# A minibinder interface on a bacterial isocitrate lyase family protein

An arginine stands in a target loop just ahead of the strand with which a 69-residue minibinder pairs. The target is a bacterial protein of the isocitrate lyase/phosphoenolpyruvate mutase family.

Target sequence: MTDPQSKFERFRALHTRDRAFVIPNPLDAGTARLLTRLGFEALATTSAGYAFAKARRDAPGSLTRDEILANAAEIVAATDLPVSADLQDGFGAAPDCRAETIRQACDIGLVGGSIEDPTADPAAPIHDFDLAVERIQAAAEAARGRPFLLTAVTR

Starting binder: DPYEDRLYLLITHELPNGIVNVFMEFDKDFKLLVENITTNNPDLSVKVKTKYKDDILTITITIKDKDDQ

Modelled complex:
């Protein structure tokens, strides 16, 4: 099992090279092992796929942070590939909750995590998008200095 | 230590006519070291500005359709 720093360097390189890559979504250890053998370069967890696999609803509050991170940890343990996790909204409105989610993600060996910002201003012109990072600042501060790629997904 | 005090950030912005990805690497003072912008719509013009003041990092991503200027 490679260390998190080596996995992160491979993951970072995927984002700076000219060739695109595909990041598939395992649901558990078994699918993570299969996708690794198929030759993919990185894996990402999926909260929607996990919820469907457990016959759960994929709705706000229906999955806990502990459940999402336990699923992610199972996947990380099953592969030597870099793994990034779907961390939904960061599991709380408070900045400290988002920071704690990022700290726990790093501790289990994830090389990245995505947080959707559904509160992005929908009135902003599509052609002139300005993102103030203030809403994710605590998560960014928790990720700083770690081999971890924080992804902010906006729509 | 290559990771000391660095921040690695990806912003993925979904538009009706495409997706814009902005990969960024910042140093300890939040100065932008690496920027890689990709999009699946070649008609989009993307510019990025960063500002760090009063402990707030502000990233401004300006996306224009070439036809709209």
């Amino acid at each position: 099992m490679t260390d998190p720093q080596s996995k992160f360097e491979r993951f970072r390189a995927l984002h700076t090279r000219d060739r695109a890559f595909v990041i598939p979504n395992p649901l558990d250890a078994g699918t993570a092992r299969l996708l690794t053998r198929l030759g993919f370069e990185a894996l990402a967890t999926t909260s929607a796929g996990y919820a469907f696999a457990k016959a759960r609803r994929d709705a706000p509050g229906s999955l806990t942070r502990d459940e999402i991170l336990a699923n992610a940890a199972e996947i990380v343990a099953a592969t030597d590939l870099p793994v990034s996790a779907d961390l939904q909204d960061g599991f709380g409105a408070a900045p400290d909750c988002r920071a704690e989610t990022i700290r726990q993600a790093c501790d289990i060996g994830l090389v990245g995590g995505s947080i959707e910002d559904p509160t992005a201003d929908p009135a902003a012109p599509i052609h002139d998008f300005d993102l103030a990072v203030e809403r994710i600042q605590a998560a960014a501060e928790a990720a700083r200095g770690r081999p971890f790629l924080l992804t902010a997904v906006t729509r | 230590d290559p990771y000391e005090d660095r921040l690695y950030l990806l912003i993925t912005h979904e538009l009706p006519n495409g997706i814009v990805n902005v990969f960024m690497e910042f140093d300890k003072d939040f100065k932008l070291l690496v920027e890689n912008i990709t999009t699946n719509n070649p008609d989009l013009s993307v510019k990025v500005k960063t500002k760090y003041k009063d402990d707030i990092l502000t990233i401004t991503i300006t996306i224009k359709d070439k036809d709209d200027q």

That arginine is R144. Binder strand 1 pairs with target L150 to T154, strand 5 runs beside target H127 to V133, and several binder side chains meet the target's N-terminal helix. All structures and binding outcomes here are computed, not measured. Each variant is built on and compared with the reference, the best design up to that point.

## The R144 loop and the paired strands

D5G removes a binder loop aspartate that only grazes target R144 and G145. The variant's affinity is estimated to be far higher than that of the starting design, and it becomes the reference. G5 makes similarly faint contact, while binder Y3 gains packing on target R146 and loses it on E9. Glycine may permit a backbone shape that seats the loop better.

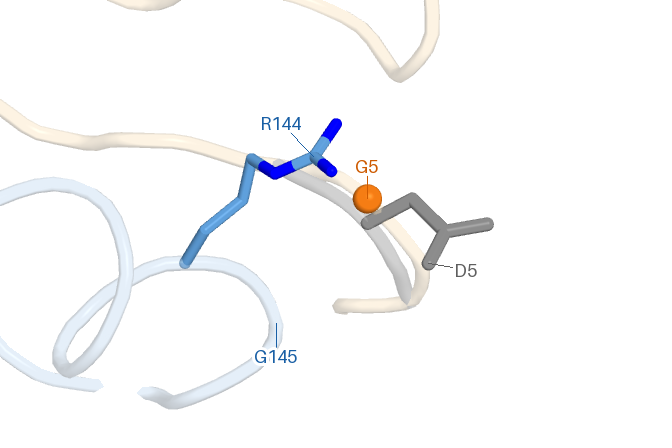
D5G beside target R144 and G145, with the old side chain gray, the new one orange and target residues blue. Each close-up shows one of several predicted models, with close polar atoms joined by dashes; the text goes by what most predictions agree on, which may be fewer bonds.

I63V shortens a strand 5 residue that lightly touches target P125. The binder's predicted grip loosens. V63 has no consistent target contact, suggesting that isoleucine's extra reach is useful.

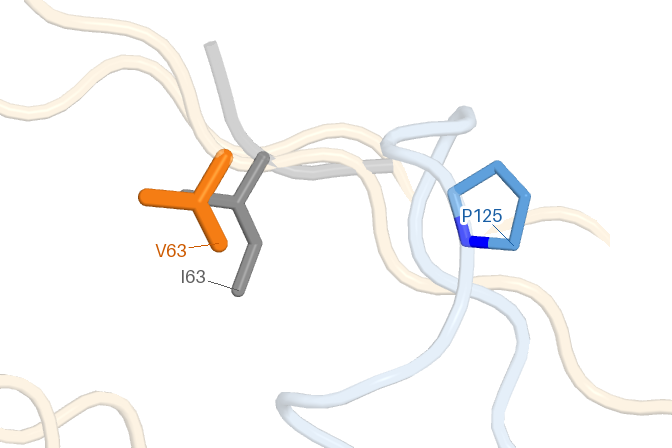
I63V near target P125.

I11M replaces a strand 1 isoleucine in marginal contact with target A152. Against the reference, it is predicted to be worse. Methionine touches A152 just as lightly, so the contacts offer no explanation, though β-branched isoleucine generally suits a strand better.

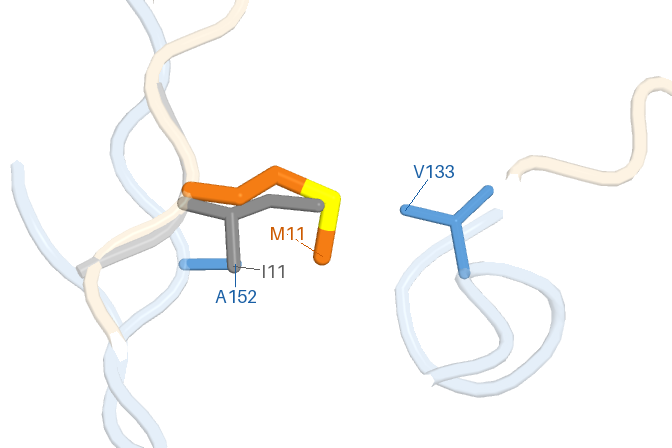
I11M with target V133 and A152.

Y8Q changes a strand 1 tyrosine that lies against target F8, R12 and L149 and pairs its backbone with L150. This mutation should make binding weaker. Glutamine retains those contacts except the one with R12. An aromatic ring probably covers this surface, including the arginine side chain, better than a small polar amide.

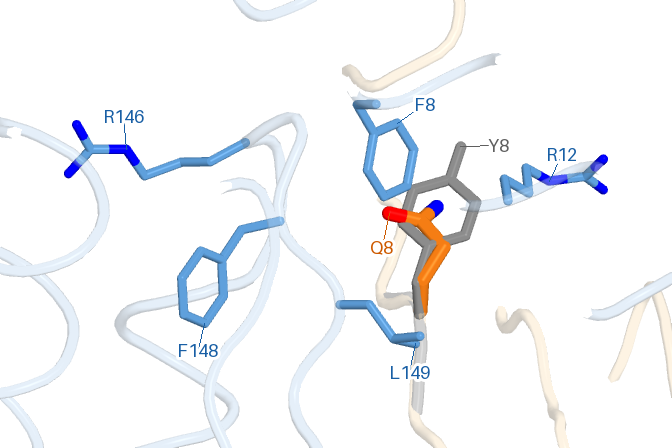
Y8Q among target F8, R12 and L149.

## Binder loops and strand 1

D55G removes a binder loop aspartate that brushes target Q137. Estimated affinity is higher than that of the reference, and the mutation is carried forward with D5G. Contact with Q137 remains marginal, so the benefit may come from backbone freedom or the removal of a negative charge.

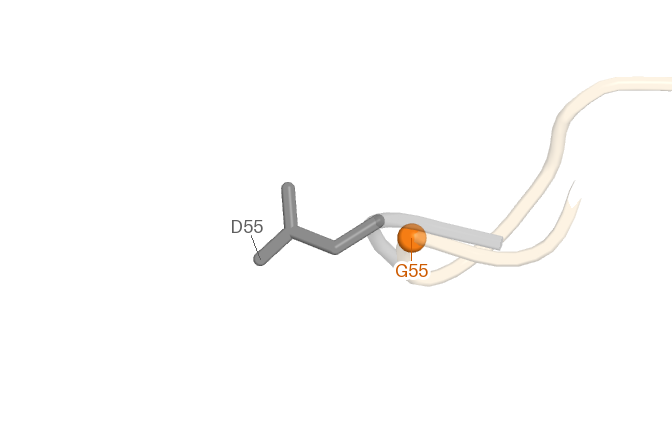
D55G, with no target residue close enough to draw.

Y8F and K28Y are made together. Binder Y8 rests on target F8, R12 and L149, while the backbone of loop residue K28 hydrogen-bonds to target R144. The modeled grip is greatly loosened. The variant cannot be placed reliably on the target, so its contacts are unknown, and neither mutation can be blamed alone.

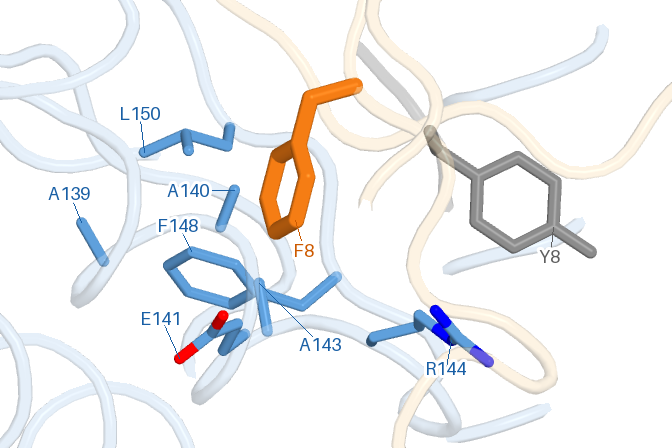
Y8F, with the variant laid onto the earlier design's pose and target A140, R144, F148 and L150 drawn.

H13Q is paired with N36Q. In strand 1, H13 contacts target F129 and R155 and hydrogen-bonds to T154; in strand 3, N36 bonds to the backbone of target H15. The pair is computed to be worse than the reference. Q13 keeps F129 and T154 but loses R155, and Q36 trades its hydrogen bond for contact with target T16. Either loss could contribute.

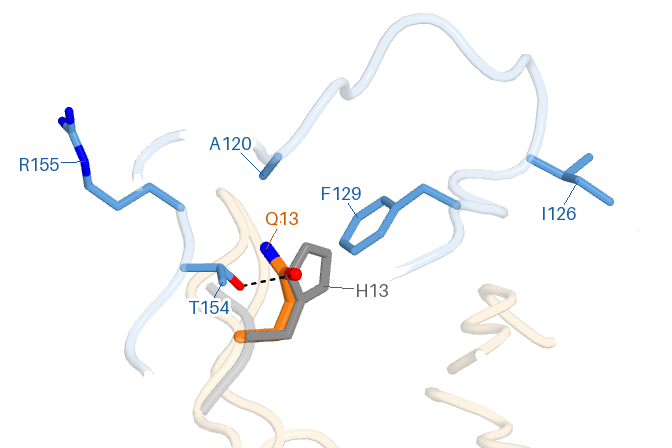
H13Q near target F129, T154 and R155.

## The target's N-terminal helix

F23W enlarges a strand 2 ring that sits against target H15, T16 and L149. Introducing it should weaken binding. Tryptophan keeps these partners and also reaches target R12, so lost contact is not the explanation. The larger ring may fit less comfortably.

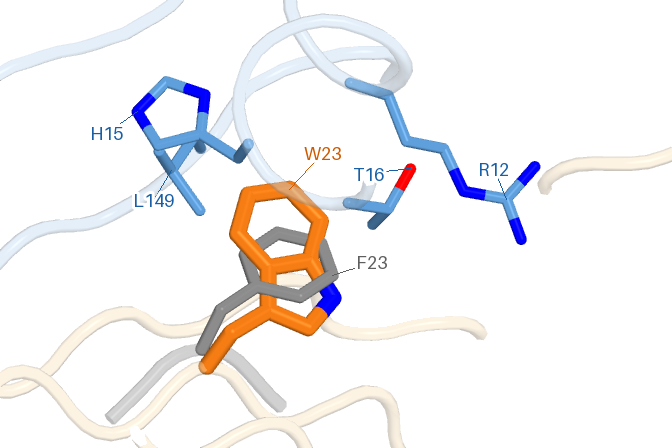
F23W with target R12, H15, T16 and L149.

Y3D replaces a binder loop tyrosine that nestles among target Q5, F8, R146 and P147 and hydrogen-bonds to E9. Affinity is estimated to fall far below that of the reference. Aspartate makes no lasting target contact. It probably cannot fill the ring's space, and its charge may be repelled by E9.

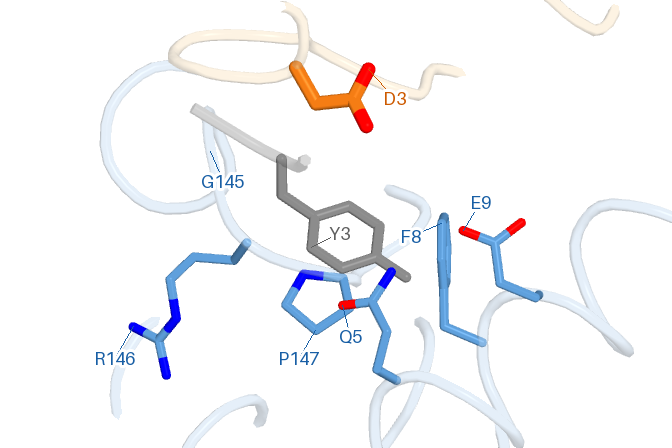
Y3D near target Q5, F8, E9, R146 and P147.

N36H exchanges the binder asparagine that bonds to the backbone of target H15. The predicted grip stays about the same, and the reference is retained. Histidine leans on target T16 and bonds to the backbone of R17, which plausibly compensates for the lost bond.

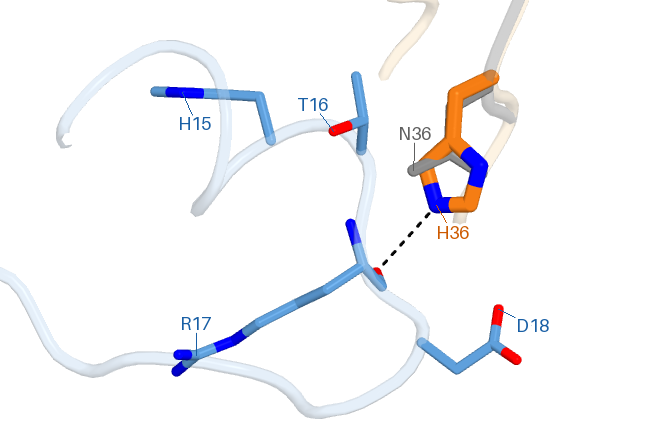
N36H beside target H15, T16, R17 and D18.

Y3E puts glutamate in place of the tyrosine that contacts target Q5, F8, E9, R146 and P147. Relative to the reference, the prediction is far worse. Like aspartate, glutamate finds no stable partner. A longer acid apparently cannot replace the ring and its hydrogen-bond donor either.

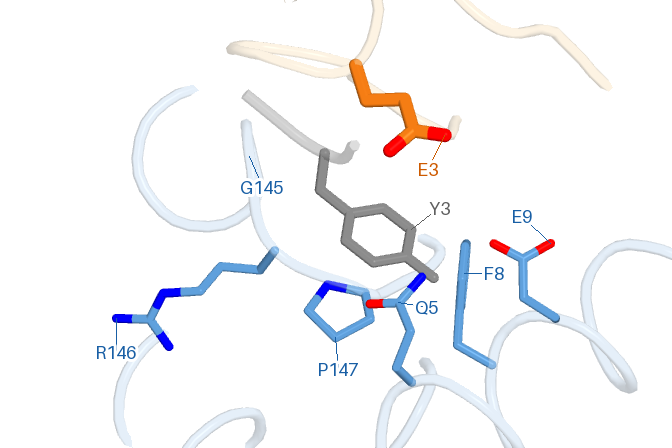
Y3E near target Q5, F8, E9, R146 and P147.

## Strand 5 and the interface margins

L57V and I59K both alter strand 5, where L57 grazes target V133 and I59 pairs its backbone with target L131. Together they should make binding much weaker. V57 loses consistent contact, and K59 loses the backbone bond and only skims target F129. Reduced hydrophobicity may unsettle the strand pairing, although the individual effects are unresolved.

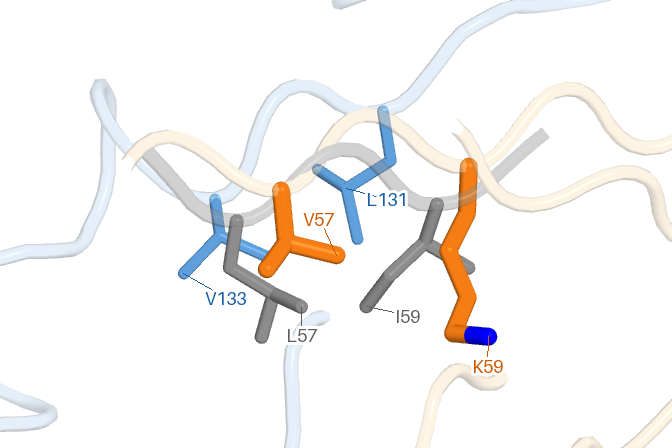
I59K and L57V with target L131 and V133.

P16V changes a binder loop proline that has no persistent target contact. Estimated affinity is close to that of the reference, and the mutation is not kept. Valine also fails to engage the target, consistent with a peripheral position.

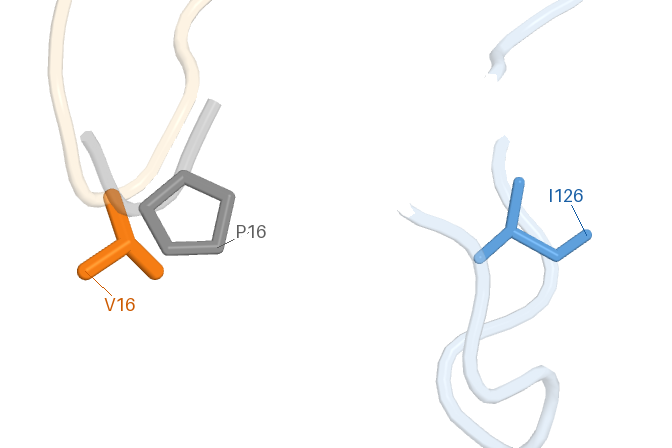
P16V near target I126.

G5Q and I63Y change residues that hydrogen-bond through their backbones, G5 to target R144 and I63 to target H127. The binder's hold is predicted to loosen. Binder Q5 only brushes R144 and G145. Y63 keeps the H127 pairing and adds packing on target F129, while binder H13 loses its bond to T154. The result fits the earlier preference for glycine at position 5, but tyrosine may also contribute.

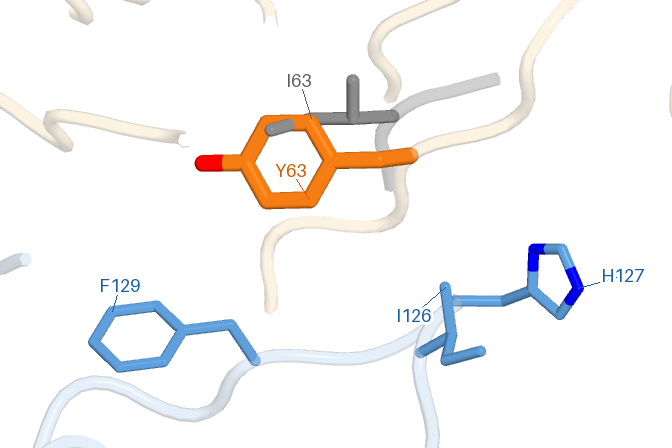
I63Y with target I126, H127 and F129.

## Strand 2 and its adjoining loop

E25Y removes the strand 2 glutamate that forms a salt bridge with target R12. Compared with the reference, the variant is modeled as worse. Tyrosine scarcely reaches R12, so the missing charge pair is the likely cause.

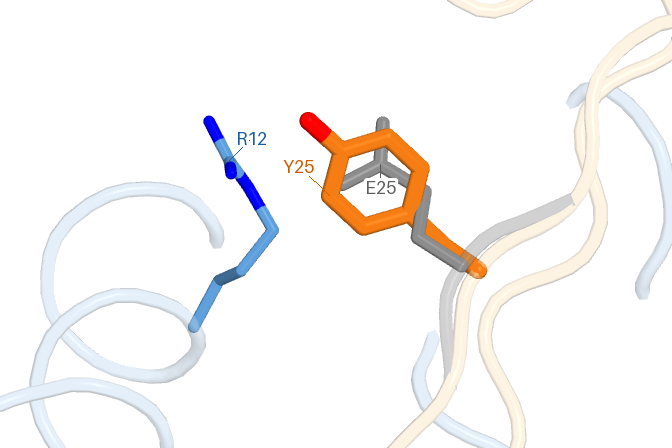
E25Y beside target R12.

F23Y and F30S replace two binder phenylalanines, F23 against target H15, T16 and L149, and loop residue F30 against target R144. Adding both should make binding tighter, and both are kept. Y23 preserves the ring's contacts, and S30 hydrogen-bonds to R144. The backbone bond to R144 passes from binder K28 to D27, and binder E25 gains packing on R12. A polar partner may suit the arginine's charged tip, but neither mutation is tested alone.

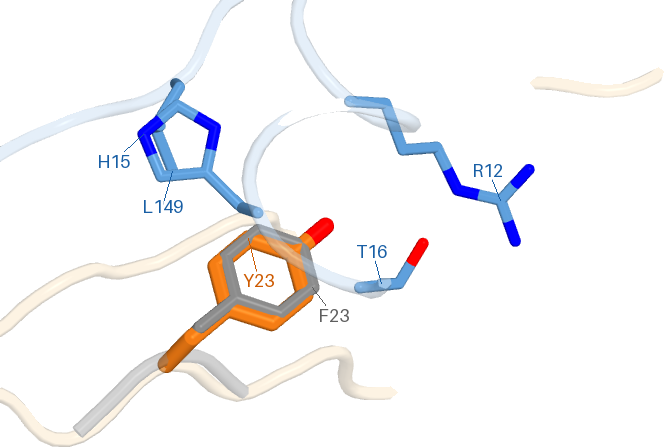
F23Y with target R12, H15, T16 and L149.

## The assembled interface

The best design carries D5G, F23Y, F30S and D55G. Its interface is modeled with confidence, and it is predicted to bind far better than the starting design.

Final binder: DPYEGRLYLLITHELPNGIVNVYMEFDKDSKLLVENITTNNPDLSVKVKTKYKDGILTITITIKDKDDQ

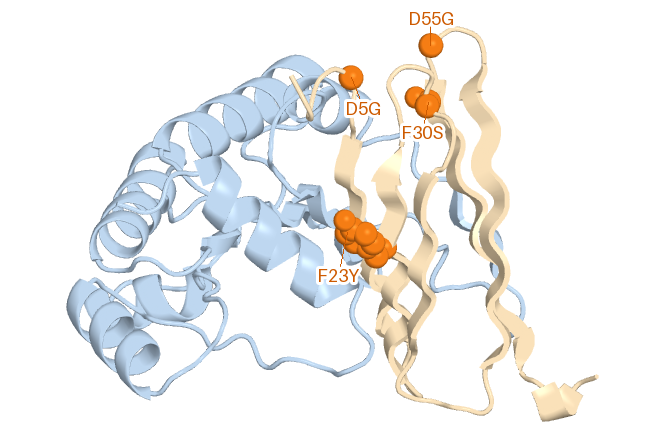
The final complex, with the target pale blue, the binder pale orange and side chains that differ from the start as orange spheres.

The predictions favor a binder whose strand 1 pairs with target L150 to T154, with leucines at positions 7, 9 and 10 for hydrophobic packing and H13 and E14 engaging target T154 and R155. Against the target helix, they favor tyrosines at binder positions 3 and 8, a phenylalanine-sized ring at 23 and a glutamate at 25 to pair with target R12. Glycine is preferred to aspartate at binder loop positions 5 and 55. Serine at 30, facing target R144, is favored in combination with Y23. Position 36 accepts asparagine or histidine, and position 16 proline or valine.

The predictions argue against acids at binder position 3, glutamine at 8, tryptophan at 23 and tyrosine at 25. They also favor keeping isoleucine at 11 and 63 and, on the evidence of a paired mutation, L57 and I59 in strand 5.